User: How can a nanobody grip a helical surface where nonpolar side chains lie among both acidic and basic ones? My target is a eukaryotic phosphoglycerate mutase family protein.

Target sequence: MNFLHRDKHADAHDQVTNAPHKAALSHELLASAASYEAMKAYEKHVQEQGHPDDHAKAKEILATLSGGFVDRMVETKGLDAIDKEKAKRQATAHTDSQLS

Starting nanobody: DVQLVESGGGVVQPGGSLRLSCVASGYISSIYVMGWYRQAPGKEREKVAHILGSSITYYADSAKGRFTISRDESKNTVYLQMNSLRPEDTAAYYCRAFDLFYDVDYWGQGTLVTVSS

The predicted pose of the binder on its target:
Amino acid sequence: MNFLHRDKHADAHDQVTNAPHKAALSHELLASAASYEAMKAYEKHVQEQGHPDDHAKAKEILATLSGGFVDRMVETKGLDAIDKEKAKRQATAHTDSQLS
Amino acid sequence: DVQLVESGGGVVQPGGSLRLSCVASGYISSIYVMGWYRQAPGKEREKVAHILGSSITYYADSAKGRFTISRDESKNTVYLQMNSLRPEDTAAYYCRAFDLFYDVDYWGQGTLVTVSS
Repeated sequence: MNFLHRDKHADAHDQVTNAPHKAALSHELLASAASYEAMKAYEKHVQEQGHPDDHAKAKEILATLSGGFVDRMVETKGLDAIDKEKAKRQATAHTDSQLS
Repeated sequence: DVQLVESGGGVVQPGGSLRLSCVASGYISSIYVMGWYRQAPGKEREKVAHILGSSITYYADSAKGRFTISRDESKNTVYLQMNSLRPEDTAAYYCRAFDLFYDVDYWGQGTLVTVSS
């Protein structure tokens, strides 16, 4: 039951990934895109490695993936004013809600 | 593009130690799954260890307790510390970088480890 979450976060993902270099992006948009990409990457990781042993490990993996996506977008898009830590915290909150 | 270059292989006696290094020439962010694989003559390549980010690790049963994978993002380098080496660890060791977001694989050319008396 995640169609509405996926649609909103998938739209954010498209906006971020298609944004030109040095585009002005909000931390909310970036967090939404990072949540989408982290869930996708998580599913691929689980397919290769199996499900993590507990919920805390799953959260750690997702936080690492979403934080990494934020870092990649900030670096590759040349984003100067993004509050990376806030974007990462918001992305983690999104992915945590998906684990329930 | 990412290019990976392994180093640190060599000949050691059983019980010895080696530290393998894998230096990347391109951007490697924390979202790459970095790993070490090995291939002994006549065998298929097998995973030894991987690391996601700086601390999320996996070890094959043959490596647990003896090998440690680590990552120095500032040097764009991944290490495999191999202790208590055994003759069955003799293989070419390959570094892998896997981008989970774009499903892209990069492999090094390998470094040879020989464990013999």

Advisor: It has to cover the nonpolar surface while giving nearby charges either partners or access to water. All effects on binding described here come from computed structures, and neither structures nor outcomes are laboratory measurements. Numbering runs sequentially along each chain, with no antibody scheme.

User: What does Y27H do in the binder's CDR1?

Advisor: It is predicted to be neutral. Histidine rests against target Glu75 just as tyrosine does, suggesting that either ring serves there. The starting design stays.

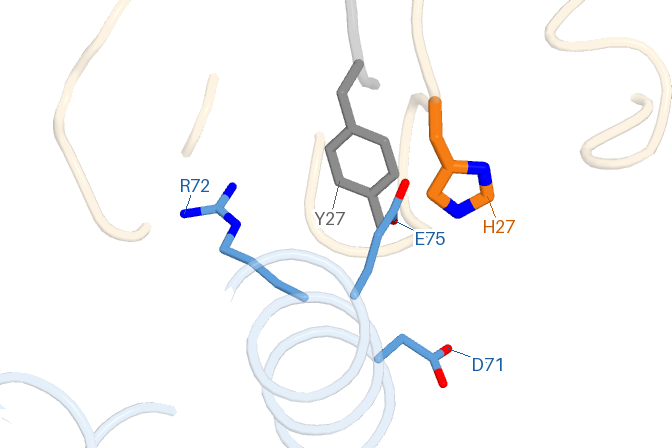
Y27H, with the old side chain gray, the new one orange, and target Asp71, Arg72 and Glu75 blue. Here and below, any dashes link polar atoms that lie close in one sampled model; only those that persist from model to model count as bonds in the text.

User: And H50E in CDR2?

Advisor: This swap is predicted to be beneficial and is carried forward. Histidine lies against target Gln49, whereas glutamate hydrogen-bonds to it. Binder Tyr58 also gains contact with target His45 and Gln49, including a hydrogen bond to His45. These gains may outweigh placing an acid near target Glu48.

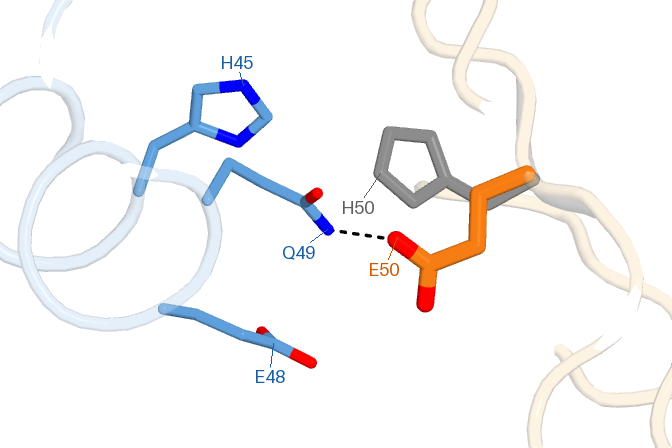
H50E beside target His45, Glu48 and Gln49.

User: What about adding I31N in CDR1?

Advisor: The prediction is beneficial, so it joins the best design so far. Isoleucine sits against target Gly68 and Arg72, while asparagine only grazes them and Leu65. However, binder Ser30 now hydrogen-bonds to the target backbone at Thr64 and Gly68, and binder Leu52 trades target Thr64 for His45. A small polar residue may let the loop settle better.

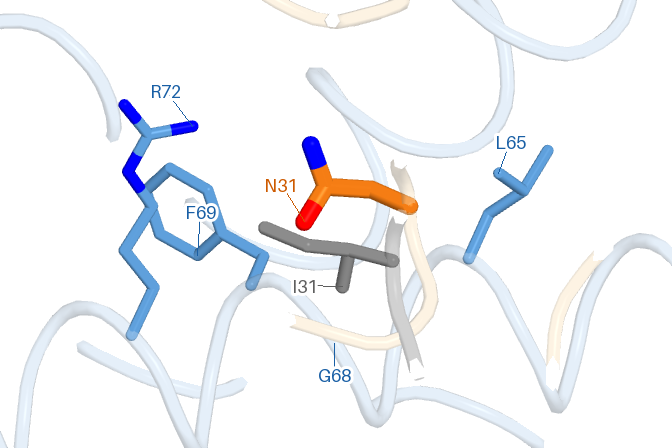
I31N with target Leu65, Gly68, Phe69 and Arg72.

User: How does F101I in CDR3 fare?

Advisor: It comes out neutral in the prediction and is not kept. Phenylalanine touches target Glu37, Ala41, Gly68 and Phe69; isoleucine touches Glu37 and Arg72, and its backbone hydrogen-bonds to Lys44. Binder Ser30 loses its bonds to the target backbone while Asn31 gains such a bond, so the changes may cancel.

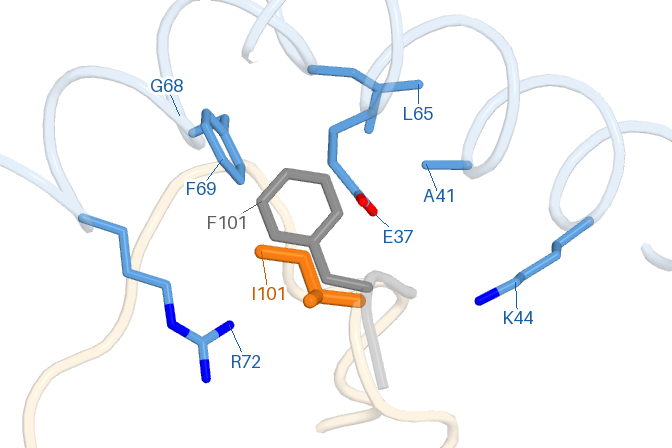
F101I among target Glu37, Ala41, Lys44, Gly68, Phe69 and Arg72.

User: What happens with I56V+Y58W in CDR2?

Advisor: Together they are predicted to be strongly deleterious, and both are dropped. Valine keeps isoleucine's contacts with target Glu60 and Ile61. Tryptophan still meets target His45 and Gln49 and reaches Ile61, but lacks tyrosine's hydrogen bond to His45. Binder Leu52 and Leu100 also lose touch with His45. Disruption there is a plausible cause, though neither swap can be blamed alone.

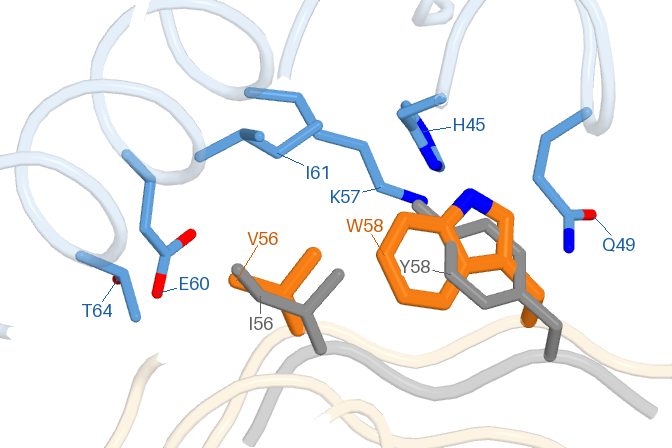
I56V+Y58W with target His45, Gln49, Glu60 and Ile61.

User: And S29D+F101V?

Advisor: This variant is predicted to be strongly beneficial and becomes the best design so far. Binder Ser29 only skims target Gly68 and Arg72, whereas aspartate lies against Arg72 and forms a salt bridge. Valine keeps target Glu37 and Phe69, gives up Ala41 and Gly68, and adds Arg72, which binder Tyr102 largely releases. Binder Tyr27 and Asn31 gain hydrogen bonds to the target backbone at Arg72 and Leu65, respectively. A better fit around the arginine seems likely, but the credit belongs to the pair.

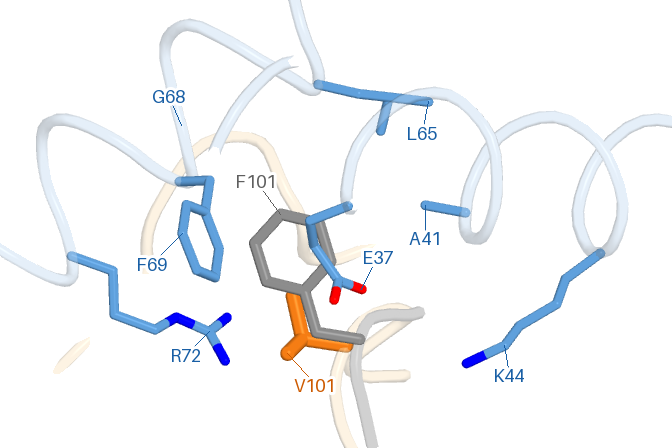
F101V among target Glu37, Ala41, Gly68, Phe69 and Arg72.

User: What does L100F do in CDR3?

Advisor: A strongly deleterious effect is predicted, so leucine stays. Leucine rests on target His45, with its backbone hydrogen-bonded to Lys44. Phenylalanine contacts target Ala41 and Leu65 instead, and binder Tyr27, Asn31 and Leu52 lose some of their contacts. The larger ring appears to need a different site, disturbing the other loops.

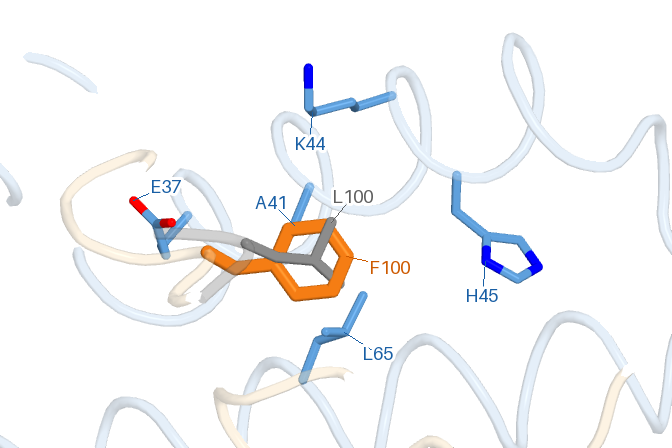
L100F with target Ala41, Lys44, His45 and Leu65.

User: How about R96W?

Advisor: It is predicted to be deleterious and is left out. Neither residue contacts the target consistently in this design. Binder Leu52 loses target His45 while binder Leu100 gains packing against Lys44, but the contacts do not clearly explain the result.

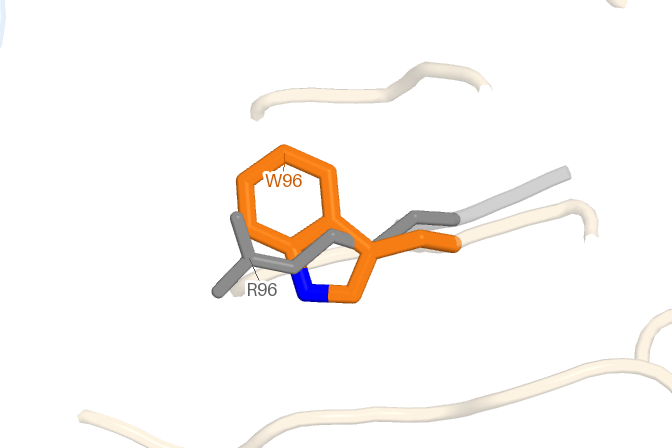
R96W, with no target residue near enough to be drawn.

User: What comes of N31Y?

Advisor: The swap is predicted to be strongly deleterious, and asparagine remains. Asparagine touches target Leu65 and hydrogen-bonds to its backbone. Tyrosine does both, also bonds to the Ala38 backbone, and reaches Glu37, Ala41, Gly68 and Phe69. Yet binder Tyr27 loses its bond to the target Arg72 backbone. Accommodating the ring may cost more than its added contacts return.

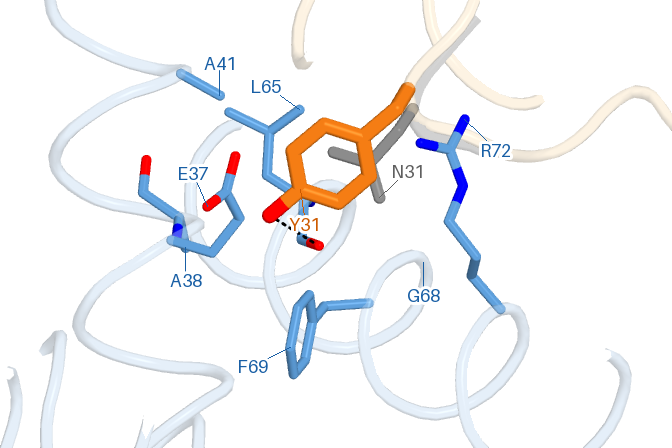
N31Y among target Glu37, Ala38, Ala41, Leu65, Gly68 and Phe69.

User: And S30D next door?

Advisor: This is predicted to be deleterious and is not adopted. Serine lightly brushes target Thr64, Leu65 and Gly68. Aspartate presses against Thr64 but brings its charge near target Asp71, and binder Glu50 now lies near target Glu48. Repulsion may outweigh the new salt bridges from binder Lys47 and Arg96 to Glu48.

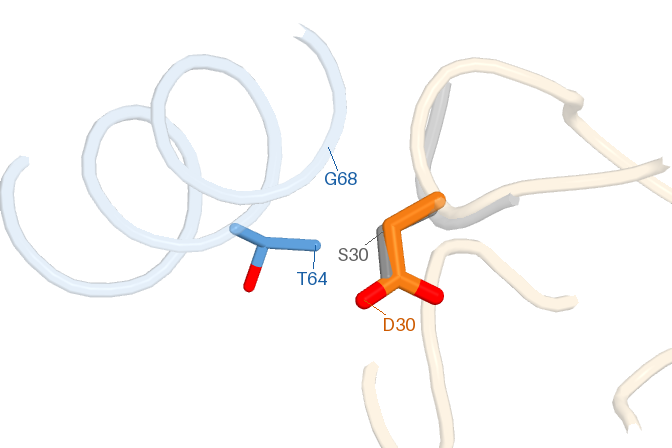
S30D beside target Thr64 and Gly68.

User: What about Y27R+E50H?

Advisor: The pair is predicted to be strongly deleterious, so neither is kept. Arginine forms a salt bridge with target Glu75 but gives up tyrosine's packing and backbone hydrogen bond at Arg72. Histidine keeps a hydrogen bond to target Gln49 and lies against it and His45. Binder Asp29 and Asn31 also lose packing. Undoing H50E plausibly contributes, given its earlier benefit, but this variant cannot separate the swaps.

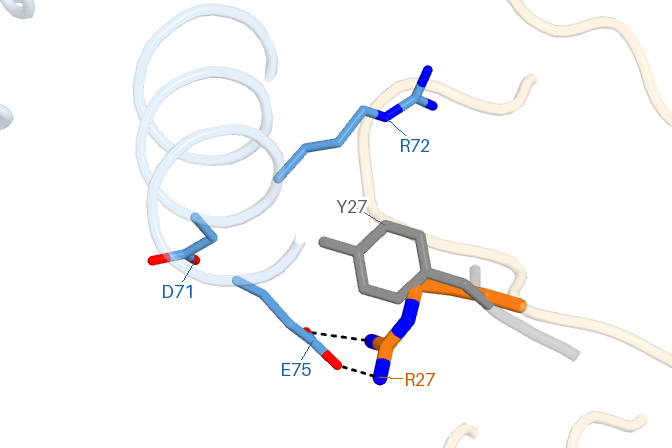
Y27R with target Asp71, Arg72 and Glu75.

User: How does Y27F compare?

Advisor: It is predicted to be neutral, and tyrosine stays. Without the hydroxyl, the hydrogen bond to the target Arg72 backbone disappears, but the ring still covers Arg72 and Glu75 and adds Asp71. That bond therefore looks dispensable when packing is preserved.

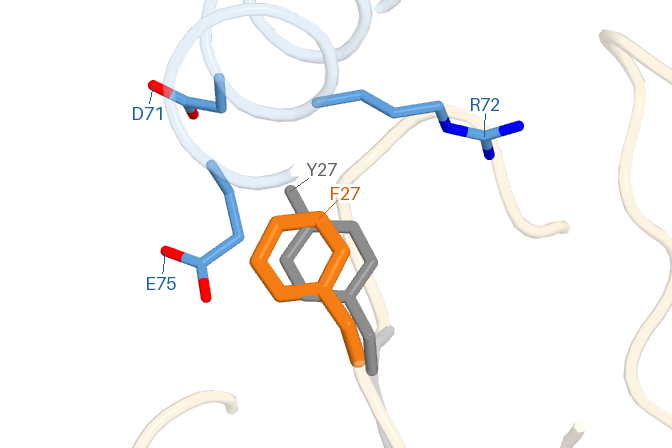
Y27F with target Asp71, Arg72 and Glu75.

User: What does D99S do in CDR3?

Advisor: The prediction is strongly deleterious, so aspartate is retained. Binder Asp99 forms a salt bridge with target Arg72, which uncharged serine cannot supply. That loss is a likely cause, but the variant cannot be placed reliably on the target, so its contacts are unknown.

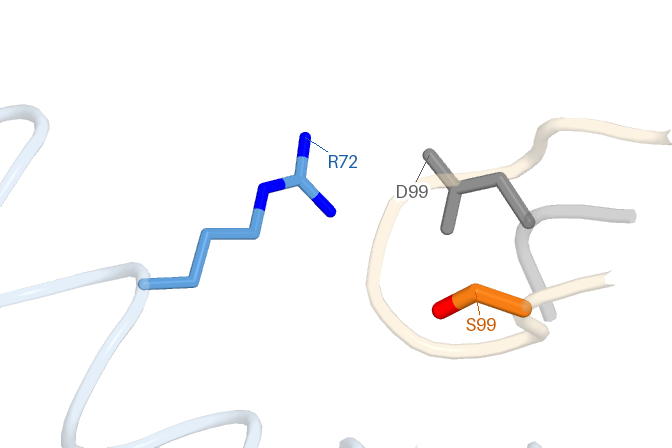
D99S beside target Arg72.

User: And N31Q?

Advisor: It is predicted to be deleterious and is set aside. Glutamine keeps asparagine's packing and backbone hydrogen bond at target Leu65 and adds Gly68. Elsewhere, target Glu48 gains a salt bridge with binder Lys47 but lies near binder Glu50. Taken with isoleucine and tyrosine, this suggests that position 31 suits a side chain both short and polar.

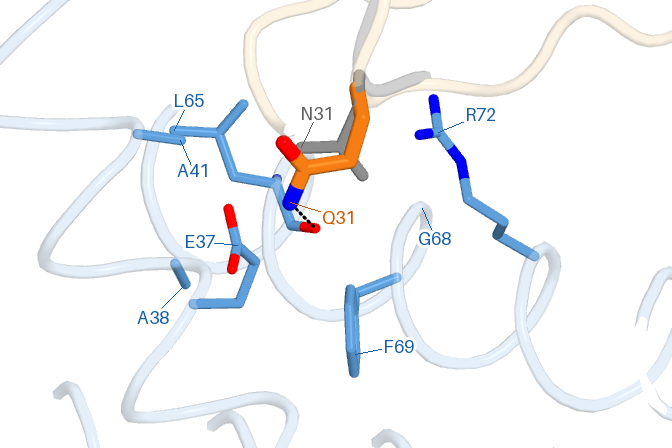
N31Q among target Leu65, Gly68, Phe69 and Arg72.

User: What happens with Y27R+Y102D?

Advisor: The combination is predicted to be neutral, leaving the best design so far unchanged. Arginine exchanges tyrosine's hold on target Arg72 for a salt bridge to Glu75 and contact with Thr76. Binder Tyr102 scarcely reaches target Arg72 and Met73, while aspartate forms a salt bridge with Arg72. The new charge pairs may just offset the losses, which include binder Asn31's packing against target Leu65.

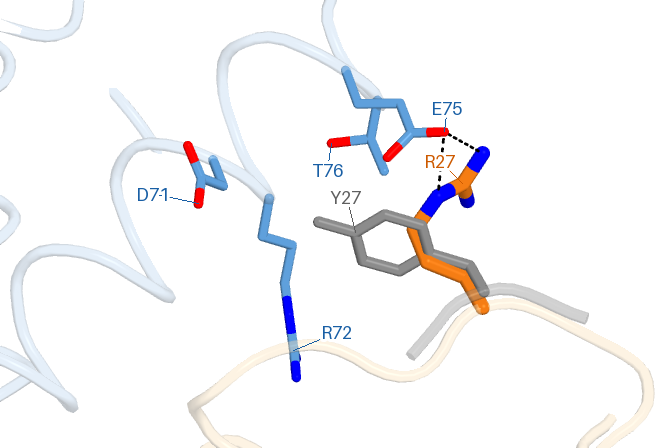
Y27R with target Asp71, Arg72, Glu75 and Thr76.

User: How about D103R?

Advisor: A neutral effect is predicted, and aspartate stays. Its salt bridge with target Lys44 gives way to neighboring positive charges, though the side chains still touch. Binder Leu100 loses its backbone bond to Lys44, while it and binder Phe98 gain packing against that lysine, which may compensate.

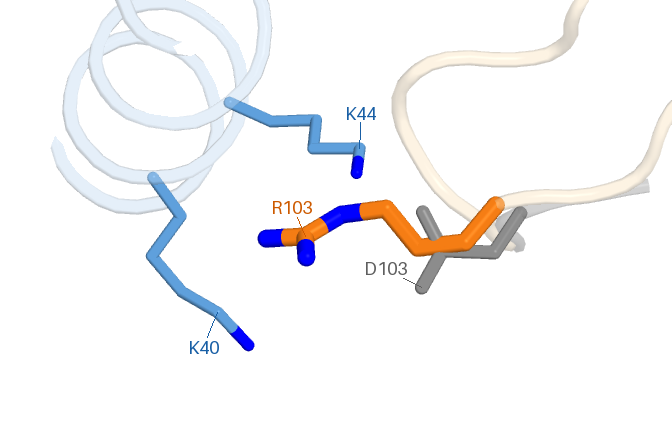
D103R beside target Lys40 and Lys44.

User: Which design is best overall, and what does this target want?

Advisor: The best carries S29D+I31N+H50E+F101V. It is predicted to bind far better than the start, and its interface is modelled with confidence.

Final nanobody: DVQLVESGGGVVQPGGSLRLSCVASGYIDSNYVMGWYRQAPGKEREKVAEILGSSITYYADSAKGRFTISRDESKNTVYLQMNSLRPEDTAAYYCRAFDLVYDVDYWGQGTLVTVSS

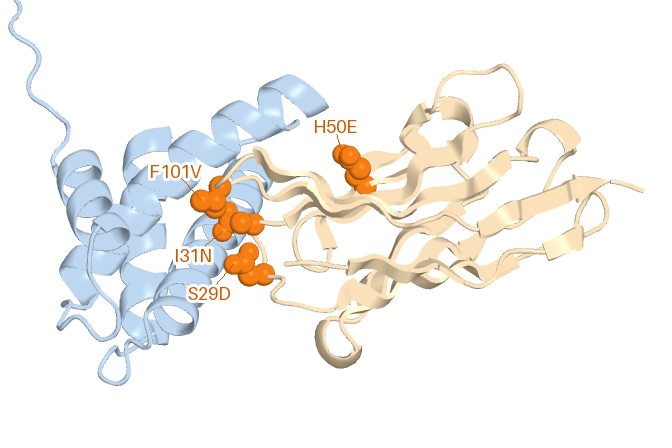
The final complex, with the target pale blue, the binder pale orange, and side chains that differ from the start as orange spheres.

The predictions favor acidic partners for target Arg72: binder Asp99 and also Asp29, whose benefit is seen only together with the compact, nonpolar Val101. They favor a short polar Asn31 against target Leu65, Glu50 bonding to target Gln49, and Leu100 resting on target His45. Binder Leu52 and Tyr58 also surround that histidine, while Ser55 and Ile56 cover the target's Glu60 and Ile61 region.

Binder position 27 tolerates other aromatic rings, and position 103 even a charge reversal. The predictions disfavor extra bulk at 31 or 100, tryptophan at 96, an acid at 30 near target Asp71, serine at 99, and I56V+Y58W. Side chains that fit without unsettling their neighbors appear to matter more here than added contacts.